# A nanobody against a DPANN glyoxalase

This site on a glyoxalase from the DPANN group posed a mixed chemical problem. Its strands carried aromatic and aliphatic side chains interspersed with charged ones, and a neighbouring loop offered both hydrophobic surface and backbone polar groups. A binder had to cover the greasy parts while paying for any polar group it pulled away from water.

Target sequence: MEKEMNSVVHFEIPFDDKKRASAFYEKVFGWQLQDIEEMDYVIARTGETDPKTFMLKKIGIINGGMYKRDEKSSPTPVLVIDVPDINSKLKEIQENGGEITKEKSTIGDMGYYAQAKDTEGNIIGIWETIKK

Starting nanobody sequence: EVQLVESGGGLVQAGGSLGLSCSASGLLVKYADMGWYRQAPGKQREFVARIDWKGDILYADTVKGRFTISRDNAKNTVYLQMNSLKPEDTAVYYCSSVFYLNILYWGQGTLVTVSS

Structure prediction before any mutation:
Amino acid sequence: MEKEMNSVVHFEIPFDDKKRASAFYEKVFGWQLQDIEEMDYVIARTGETDPKTFMLKKIGIINGGMYKRDEKSSPTPVLVIDVPDINSKLKEIQENGGEITKEKSTIGDMGYYAQAKDTEGNIIGIWETIKK
Amino acid sequence: EVQLVESGGGLVQAGGSLGLSCSASGLLVKYADMGWYRQAPGKQREFVARIDWKGDILYADTVKGRFTISRDNAKNTVYLQMNSLKPEDTAVYYCSSVFYLNILYWGQGTLVTVSS
Repeated sequence: MEKEMNSVVHFEIPFDDKKRASAFYEKVFGWQLQDIEEMDYVIARTGETDPKTFMLKKIGIINGGMYKRDEKSSPTPVLVIDVPDINSKLKEIQENGGEITKEKSTIGDMGYYAQAKDTEGNIIGIWETIKK
Repeated sequence: EVQLVESGGGLVQAGGSLGLSCSASGLLVKYADMGWYRQAPGKQREFVARIDWKGDILYADTVKGRFTISRDNAKNTVYLQMNSLKPEDTAVYYCSSVFYLNILYWGQGTLVTVSS
């Protein structure tokens, strides 16, 4: 059986100053920034959604987030890859030359998130959606 | 897990009113795009009303002026007040949400029957 592809579904951009970063992306690229005050996190909406379906109007558009830079997080933008089982994928990453840099944590009731280094030293994000 | 639970459905006479509630858990309605949809027997599910994360509201033409969507962030609940009900409003009404990572959530639905 062929191994399923795990798609990039999200991105994370670190900031030092939330207001400054939000203003930049809004002014230059027209993004809609939604501040999640309880989490010191900004949802970056990069495309229009169909008001009747709530789905992004164009194929290939992804939304992202912006988070406060800290010592354990990536200093640069991070691609986030959707996986069906984050525990299994993290083990696979370690077995294939990667290194977990941010341990799995639960994000509300929506999913699990972790970060790892690939073999090149780039930080990537790994996401599993919690499903019924 | 994210759950959306509708309540308030029932039998009502034409011209009457009914209020629906959608109680959310696992996400905060103040940050989500929230909507109401309905499906009559033998028909496709159709859009009824939406309140987005910014608080902007949109109604289907067939319900505009009769239905009001609202949100109570403290109770994490979205409402659909339905007035001047007609037999053609008979349907199963579904609460829906899109938040974070473009994930679409649906409730189980609540039946509204409008008798003539």

Residues are numbered sequentially along each chain, without an antibody numbering scheme. All structures and binding changes here were computed from modelled interfaces, and none was measured. Each variant was built on, and compared with, the best design so far, called the incumbent.

## CDR3 and the loops beside it

The first substitution, p.Tyr100Phe, changed a CDR3 residue that hydrogen-bonded to target Glu12 and packed against target Tyr41, Ile43, Met110 and Trp127. When it was applied, binding was predicted to strengthen, and the variant became the incumbent. Phe100 kept that packing and added target His10. The lost hydrogen bond may not have repaid the cost of burying a hydroxyl.

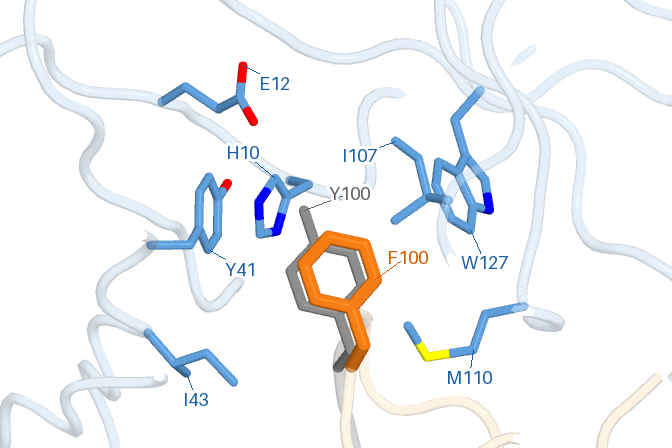
The p.Tyr100Phe site with target His10, Glu12, Tyr41 and Trp127, showing the old side chain in gray, the new in orange and target residues in blue. In every panel, a dashed line is a polar contact in that particular model; the text follows the consensus of the predictions, so the two can differ.

Next came p.Arg50Thr/p.Leu101Tyr/p.Asn102Asp. On the target, Arg50 had touched Pro51 and Phe54, Leu101 had touched Val9, His10 and Trp127, and Asn102 had hydrogen-bonded to Asn63. Under these substitutions, predicted affinity moved sharply upward, and all three were carried forward. Thr50 bonded to the target's Pro51 backbone and packed against its Lys52 and Phe54. Tyr101 added target Val80 and a hydrogen bond to Glu12, while Asp102 kept the Asn63 bond. Phe100 also reached target Met39 and Ile107. This variant alone could not apportion the credit.

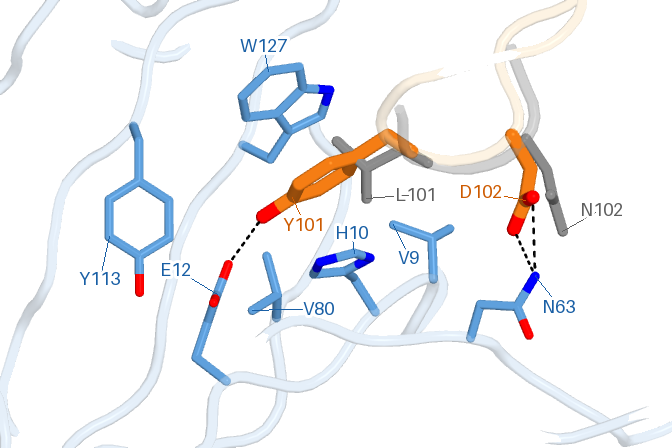
The p.Leu101Tyr/p.Asn102Asp sites with target His10, Glu12, Asn63, Val80 and Trp127.

In CDR1, p.Leu28His replaced a leucine resting on target Glu38. It rendered the modelled binder neither more nor less potent, so the incumbent stayed. His28 found no lasting partner, suggesting that the leucine's contact mattered little.

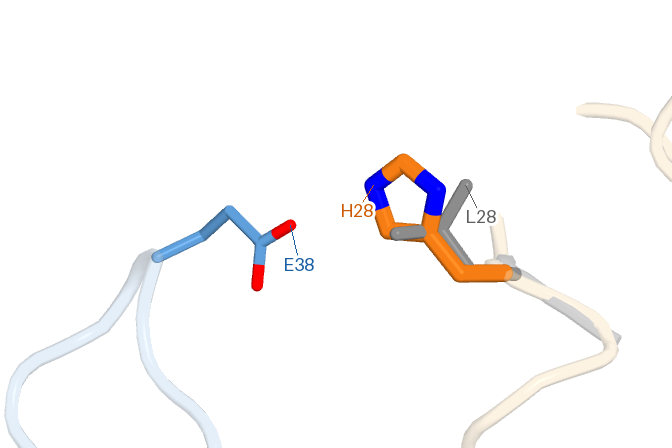
The p.Leu28His site with target Glu38.

In p.Asp33Glu/p.Gly35Ile/p.Tyr105Arg, the aspartate had formed a salt bridge with target Arg45 and touched Phe54, while the glycine and tyrosine had only grazed target Phe54 and Met110, respectively. The variant's predicted affinity sank below the incumbent's. Glu33 kept the bridge, Ile35 met target Thr53 and Phe54, and Arg105 paired with target Asp109. However, binder Tyr37, Tyr101 and Asp102 lost their hydrogen bonds, perhaps because added bulk shifted the fit.

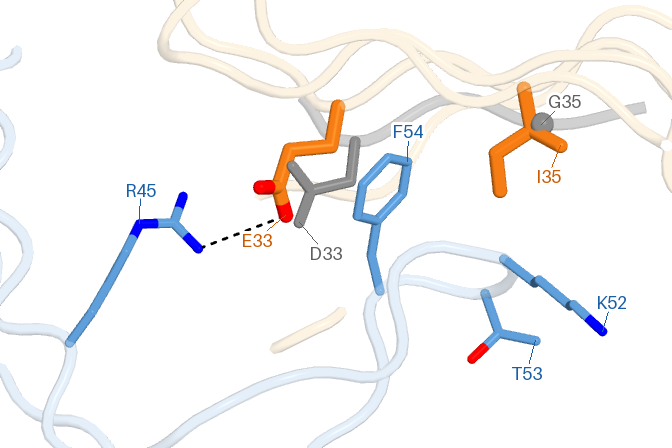
The p.Asp33Glu/p.Gly35Ile sites with target Arg45, Lys52, Thr53 and Phe54.

The substitutions p.Leu58Tyr/p.Phe100Asp/p.Ile103Trp altered contacts with target Pro51, the hydrophobic pocket around target Met110, and target Thr129, respectively. The model marked this variant as binding far worse. Tyr58 added target Lys52 and Trp103 met target Met110 and Trp127, but Asp100 gave up the pocket to bond with target Asn63. Trading a buried ring for a charge was a plausible, though unisolated, cause.

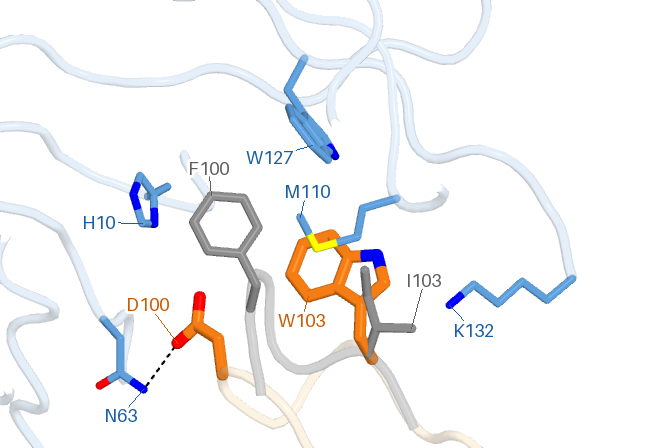
The p.Phe100Asp/p.Ile103Trp sites with target Asn63, Met110 and Trp127, the old binder laid onto the new pose.

Then p.Leu28Val/p.Gly35Glu/p.Phe100Leu changed the residues lying against target Glu38, near target Phe54 and in the pocket. With these applied, binding was expected to weaken greatly. The model could not place the binder reliably, so no contacts could explain the result.

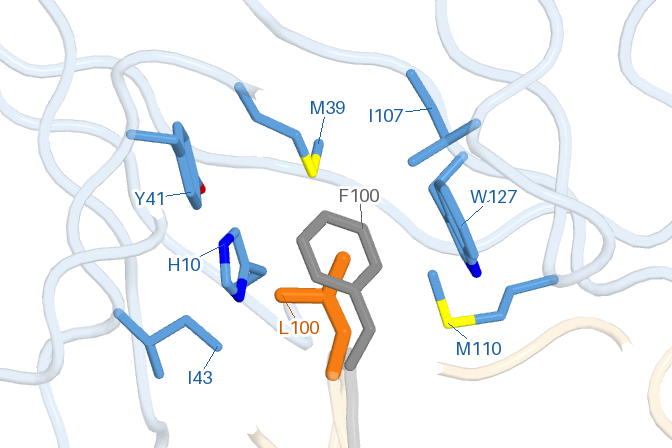
The p.Phe100Leu site with target Met39, Tyr41, Met110 and Trp127.

## Around the target's Pro51 to Met55 loop

The single substitution p.Gly35Glu changed the glycine that skimmed target Phe54. Under it, computed affinity moved steeply downward. Glu35 pressed against Phe54, while binder Trp53 lost target Gln32 and binder Val98 lost target Met55. An unpaired carboxylate in this tight spot was probably costly, and could have accounted for the preceding result too.

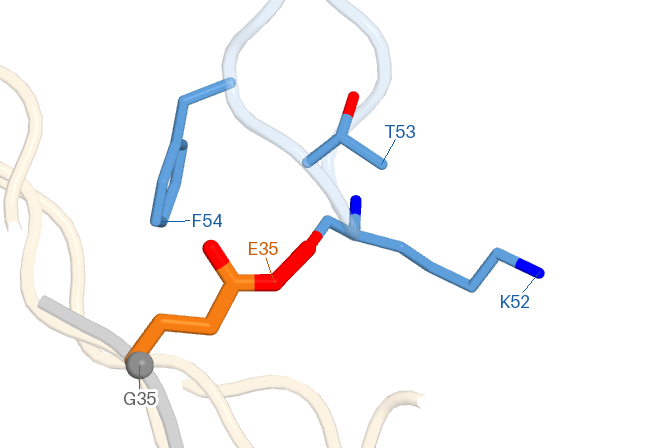
The p.Gly35Glu site with target Lys52, Thr53 and Phe54.

The reversion p.Thr50Arg replaced the threonine that bonded to the target's Pro51 backbone and touched its Lys52 and Phe54. It rendered the binder less potent in the model. Arg50 also made the backbone bond but did not pack on Lys52. A short, neutral side chain seemed to suit this lysine-bearing loop better than a long, positive one.

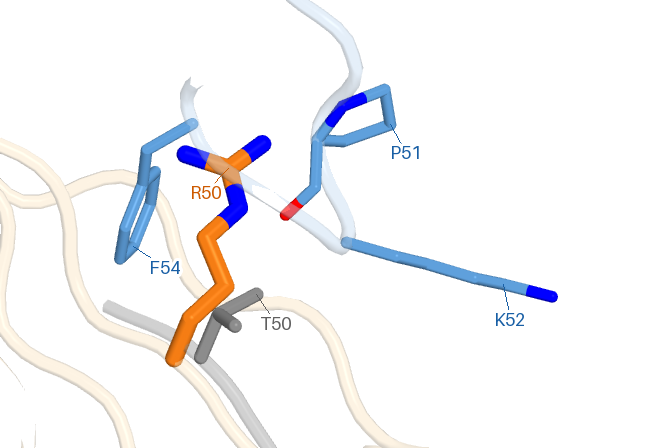
The p.Thr50Arg site with target Pro51, Lys52 and Phe54.

In p.Gly26Gln/p.Asp52His/p.Val98Ala, the glycine had brushed target Asp109, the aspartate had touched target Phe54, and the valine had touched both Phe54 and Met55. Predicted affinity fell below the incumbent's. Gln26 reached Asp109, but His52 had no stable contact, Ala98 lost Met55, and binder Asp33 lost its bridge to target Arg45. A looser grip on the loop may have been responsible.

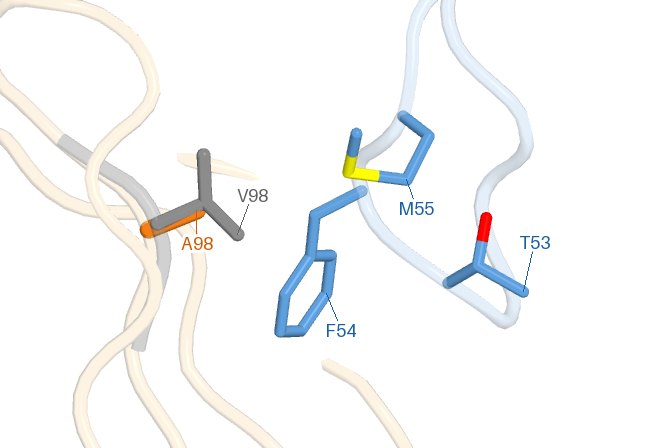
The p.Val98Ala site with target Thr53, Phe54 and Met55.

## The aromatic contacts on the strands

The next variant was p.Lys30Ile/p.Trp53Ile/p.Phe99Leu. Lys30 had hardly reached target Glu38, Trp53 had covered target Gln32, Gln34 and Arg45, and Phe99 had packed against target Ile36, Ile43 and Met110. This combination was predicted to bind far worse. No dependable pose emerged, so blaming the lost rings remained a guess.

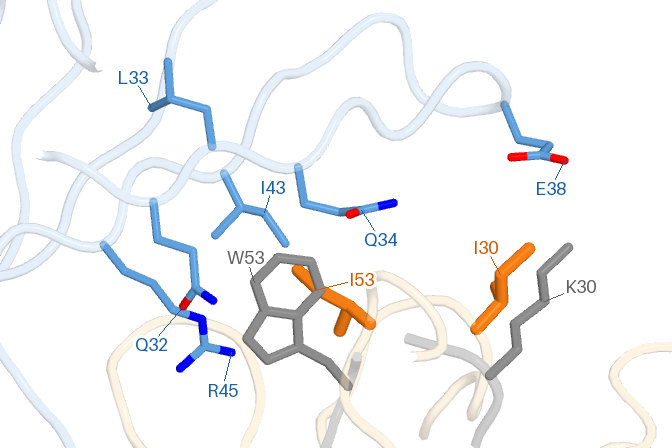
The p.Trp53Ile/p.Lys30Ile sites with target Gln32, Gln34, Glu38 and Arg45.

The substitution p.Tyr101Val replaced the ring that touched target Val9, His10, Val80 and Trp127 and bonded to Glu12. When it was applied, modelled binding weakened. Val101 kept only His10 and Trp127, apparently lacking both the reach and the hydroxyl that this position used.

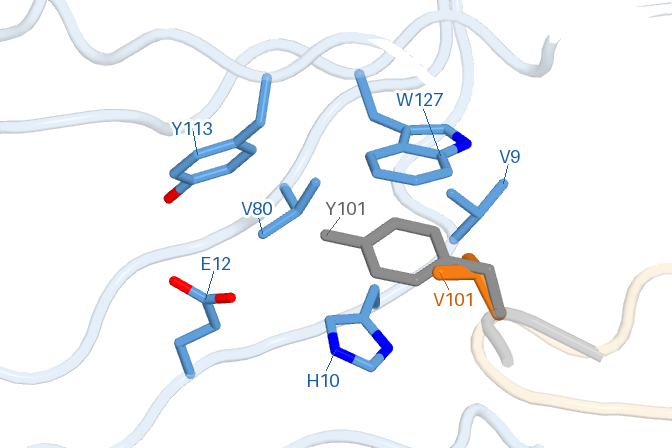
The p.Tyr101Val site with target Val9, His10, Glu12, Val80 and Trp127.

With p.Thr50Phe/p.Asp52Gly/p.Tyr101Leu, the same tyrosine changed along with the threonine bonded to target Pro51 and the aspartate against target Phe54. Predicted affinity moved far downward. Phe50 packed without a hydrogen bond, Gly52 made no lasting contact, and Leu101 held only target His10 and Trp127. Losses at the loop and strands probably compounded.

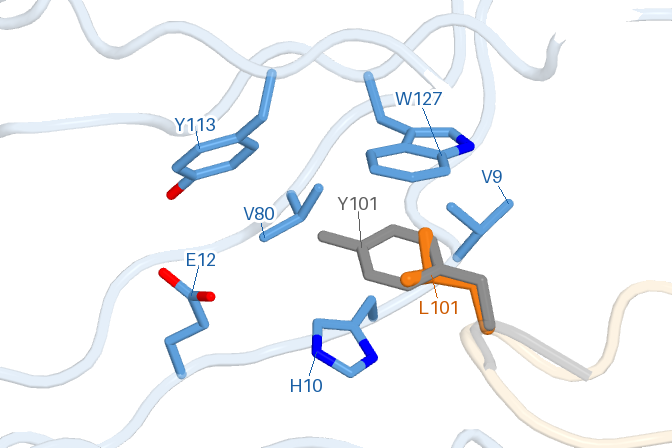
The p.Tyr101Leu site with target Val9, His10, Glu12, Val80 and Trp127.

The substitution p.Phe100Trp enlarged the ring surrounded by target Met39, Tyr41, Ile107, Met110 and Trp127. It rendered the binder less potent by prediction. Trp100 touched the same residues, so contacts did not explain the drop, although crowding or a buried indole NH might.

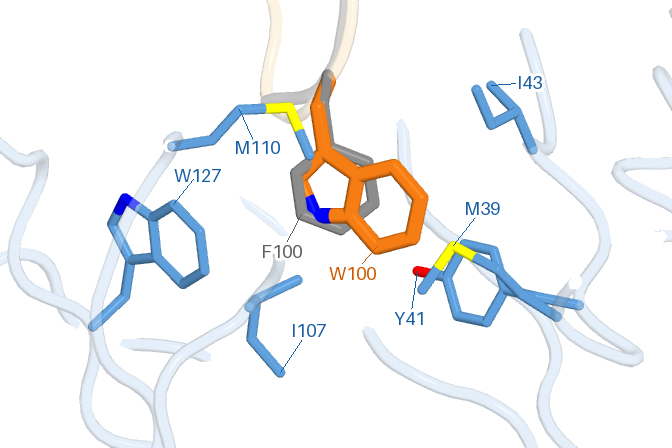
The p.Phe100Trp site with target Met39, Tyr41, Ile107, Met110 and Trp127.

In p.Leu28Tyr/p.Phe99Thr/p.Tyr105Arg, the leucine had touched target Glu38, the phenylalanine target Ile36, Ile43 and Met110, and the tyrosine only the edge of Met110. This variant's computed affinity sank below the incumbent's. Tyr28 kept Glu38 and Arg105 bridged to target Asp109, but Thr99 held nothing steadily and binder Phe100 lost target Trp127. The missing hydrophobic packing plausibly outweighed the new salt bridge.

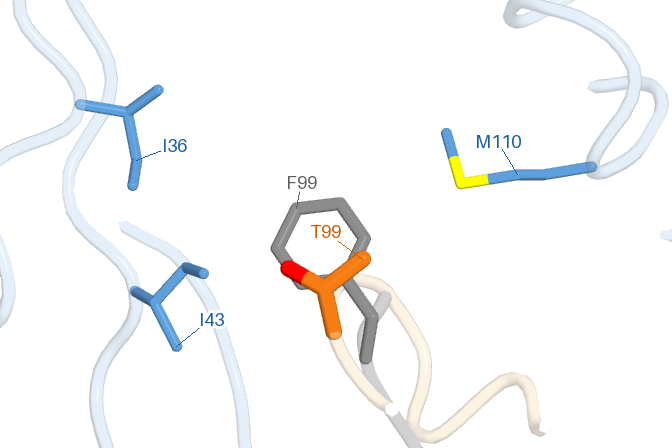
The p.Phe99Thr site with target Ile36, Ile43 and Met110.

The substitution p.Phe100Ala removed the ring from the pocket between target Tyr41, Met110 and Trp127. The model marked the variant as binding worse. Ala100 reached only Met110, presumably leaving the pocket underfilled.

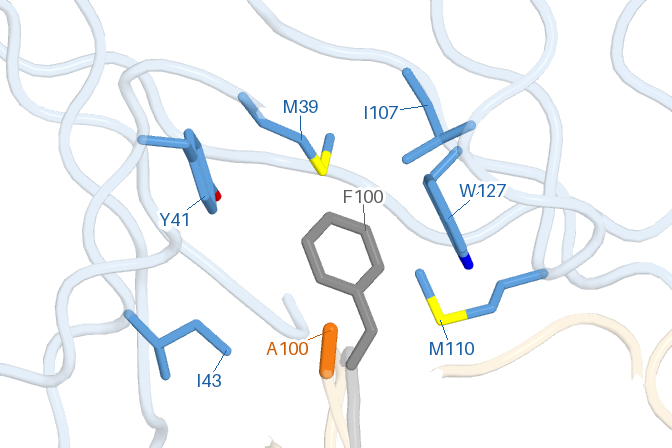
The p.Phe100Ala site with target Met39, Tyr41, Ile107, Met110 and Trp127.

Next, p.Thr50Arg/p.Tyr101Met/p.Asp102Asn changed the residues hydrogen-bonded to target Pro51, Glu12 and Asn63, respectively. With these applied, binding was expected to weaken. Arg50 again lacked the target Lys52 contact, Met101 kept only target His10 and Trp127, and Asn102 merely brushed target Leu56 and Asn63. Since Arg50 was unfavourable alone, the others' shares remained uncertain.

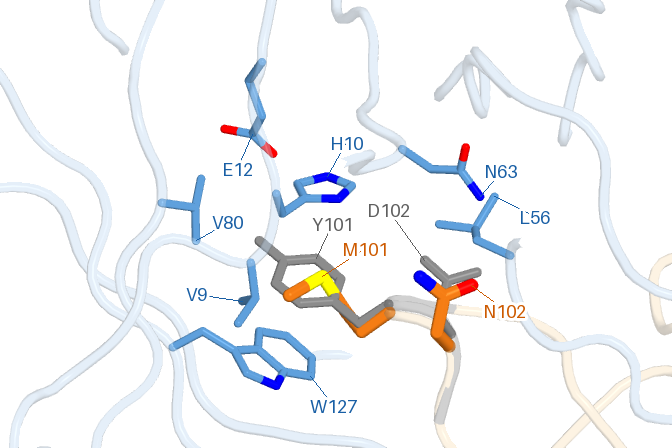
The p.Tyr101Met/p.Asp102Asn sites with target His10, Glu12, Asn63 and Trp127.

## The rim of the interface

In p.Tyr31Asp/p.Leu58Ile/p.Tyr105Phe, Tyr31 had hydrogen-bonded to target Gln34, Glu37 and Glu38 and packed on Ile36 and Glu38. Leu58 had touched target Pro51, and Tyr105 had skimmed target Met110. Under these substitutions, predicted affinity barely moved, and the incumbent stayed. Asp31 kept the Ile36 contact and its backbone bond to Gln34, but sat near the like-charged Glu38. Ile58 added target Lys52, and Phe105 remained marginal. Water may have screened the repulsion, or small effects may have cancelled.

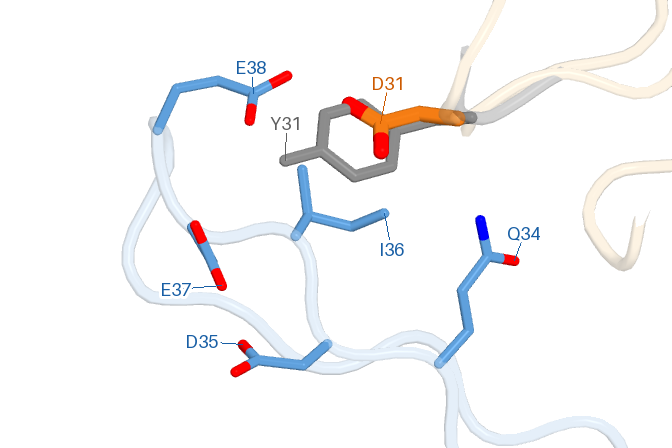
The p.Tyr31Asp site with target Gln34, Ile36, Glu37 and Glu38.

The substitution p.Gly26Arg replaced a glycine just within reach of target Asp109. It left predicted potency essentially unchanged and was not kept. Arg26 formed a salt bridge with Asp109, but an exposed ion pair often barely repays the water and flexibility it sacrifices.

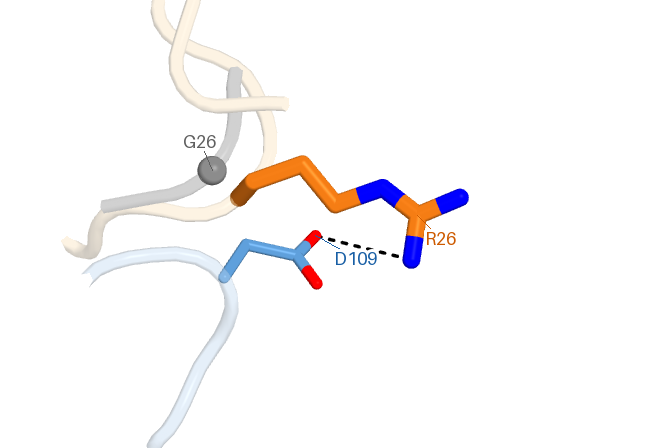
The p.Gly26Arg site with target Asp109.

## The whole interface

The best design carried p.Arg50Thr/p.Tyr100Phe/p.Leu101Tyr/p.Asn102Asp. It was predicted to bind far better than the starting nanobody, with a confidently modelled interface.

Final sequence: EVQLVESGGGLVQAGGSLGLSCSASGLLVKYADMGWYRQAPGKQREFVATIDWKGDILYADTVKGRFTISRDNAKNTVYLQMNSLKPEDTAVYYCSSVFFYDILYWGQGTLVTVSS

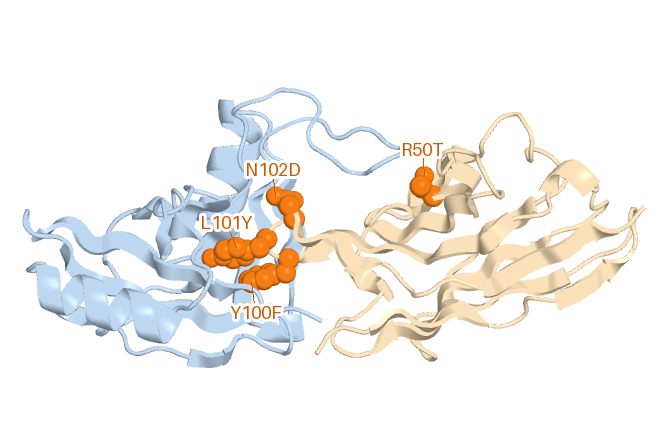
The final complex, with the target pale blue, the binder pale orange and side chains that differ from the start as orange spheres.

The predictions favoured neighbouring CDR3 rings with different jobs. At binder position 100, phenylalanine suited the hydrophobic pocket better than tyrosine, tryptophan or alanine. At 101, tyrosine combined packing with a hydrogen bond to target Glu12. Against the target's loop, they favoured a compact threonine at binder position 50 and glycine at 35. Binder Phe99, Trp53, Val98, Asp33 and Asp102 also looked worth keeping for their packing or polar contacts, though none was tested alone.

The predictions argued against a carboxylate at binder position 35, probably also at 100, and against shrinking the central aromatic side chains. The rim at positions 26, 28 and 31 tolerated some change, but new salt bridges to target Asp109 brought no predicted gain.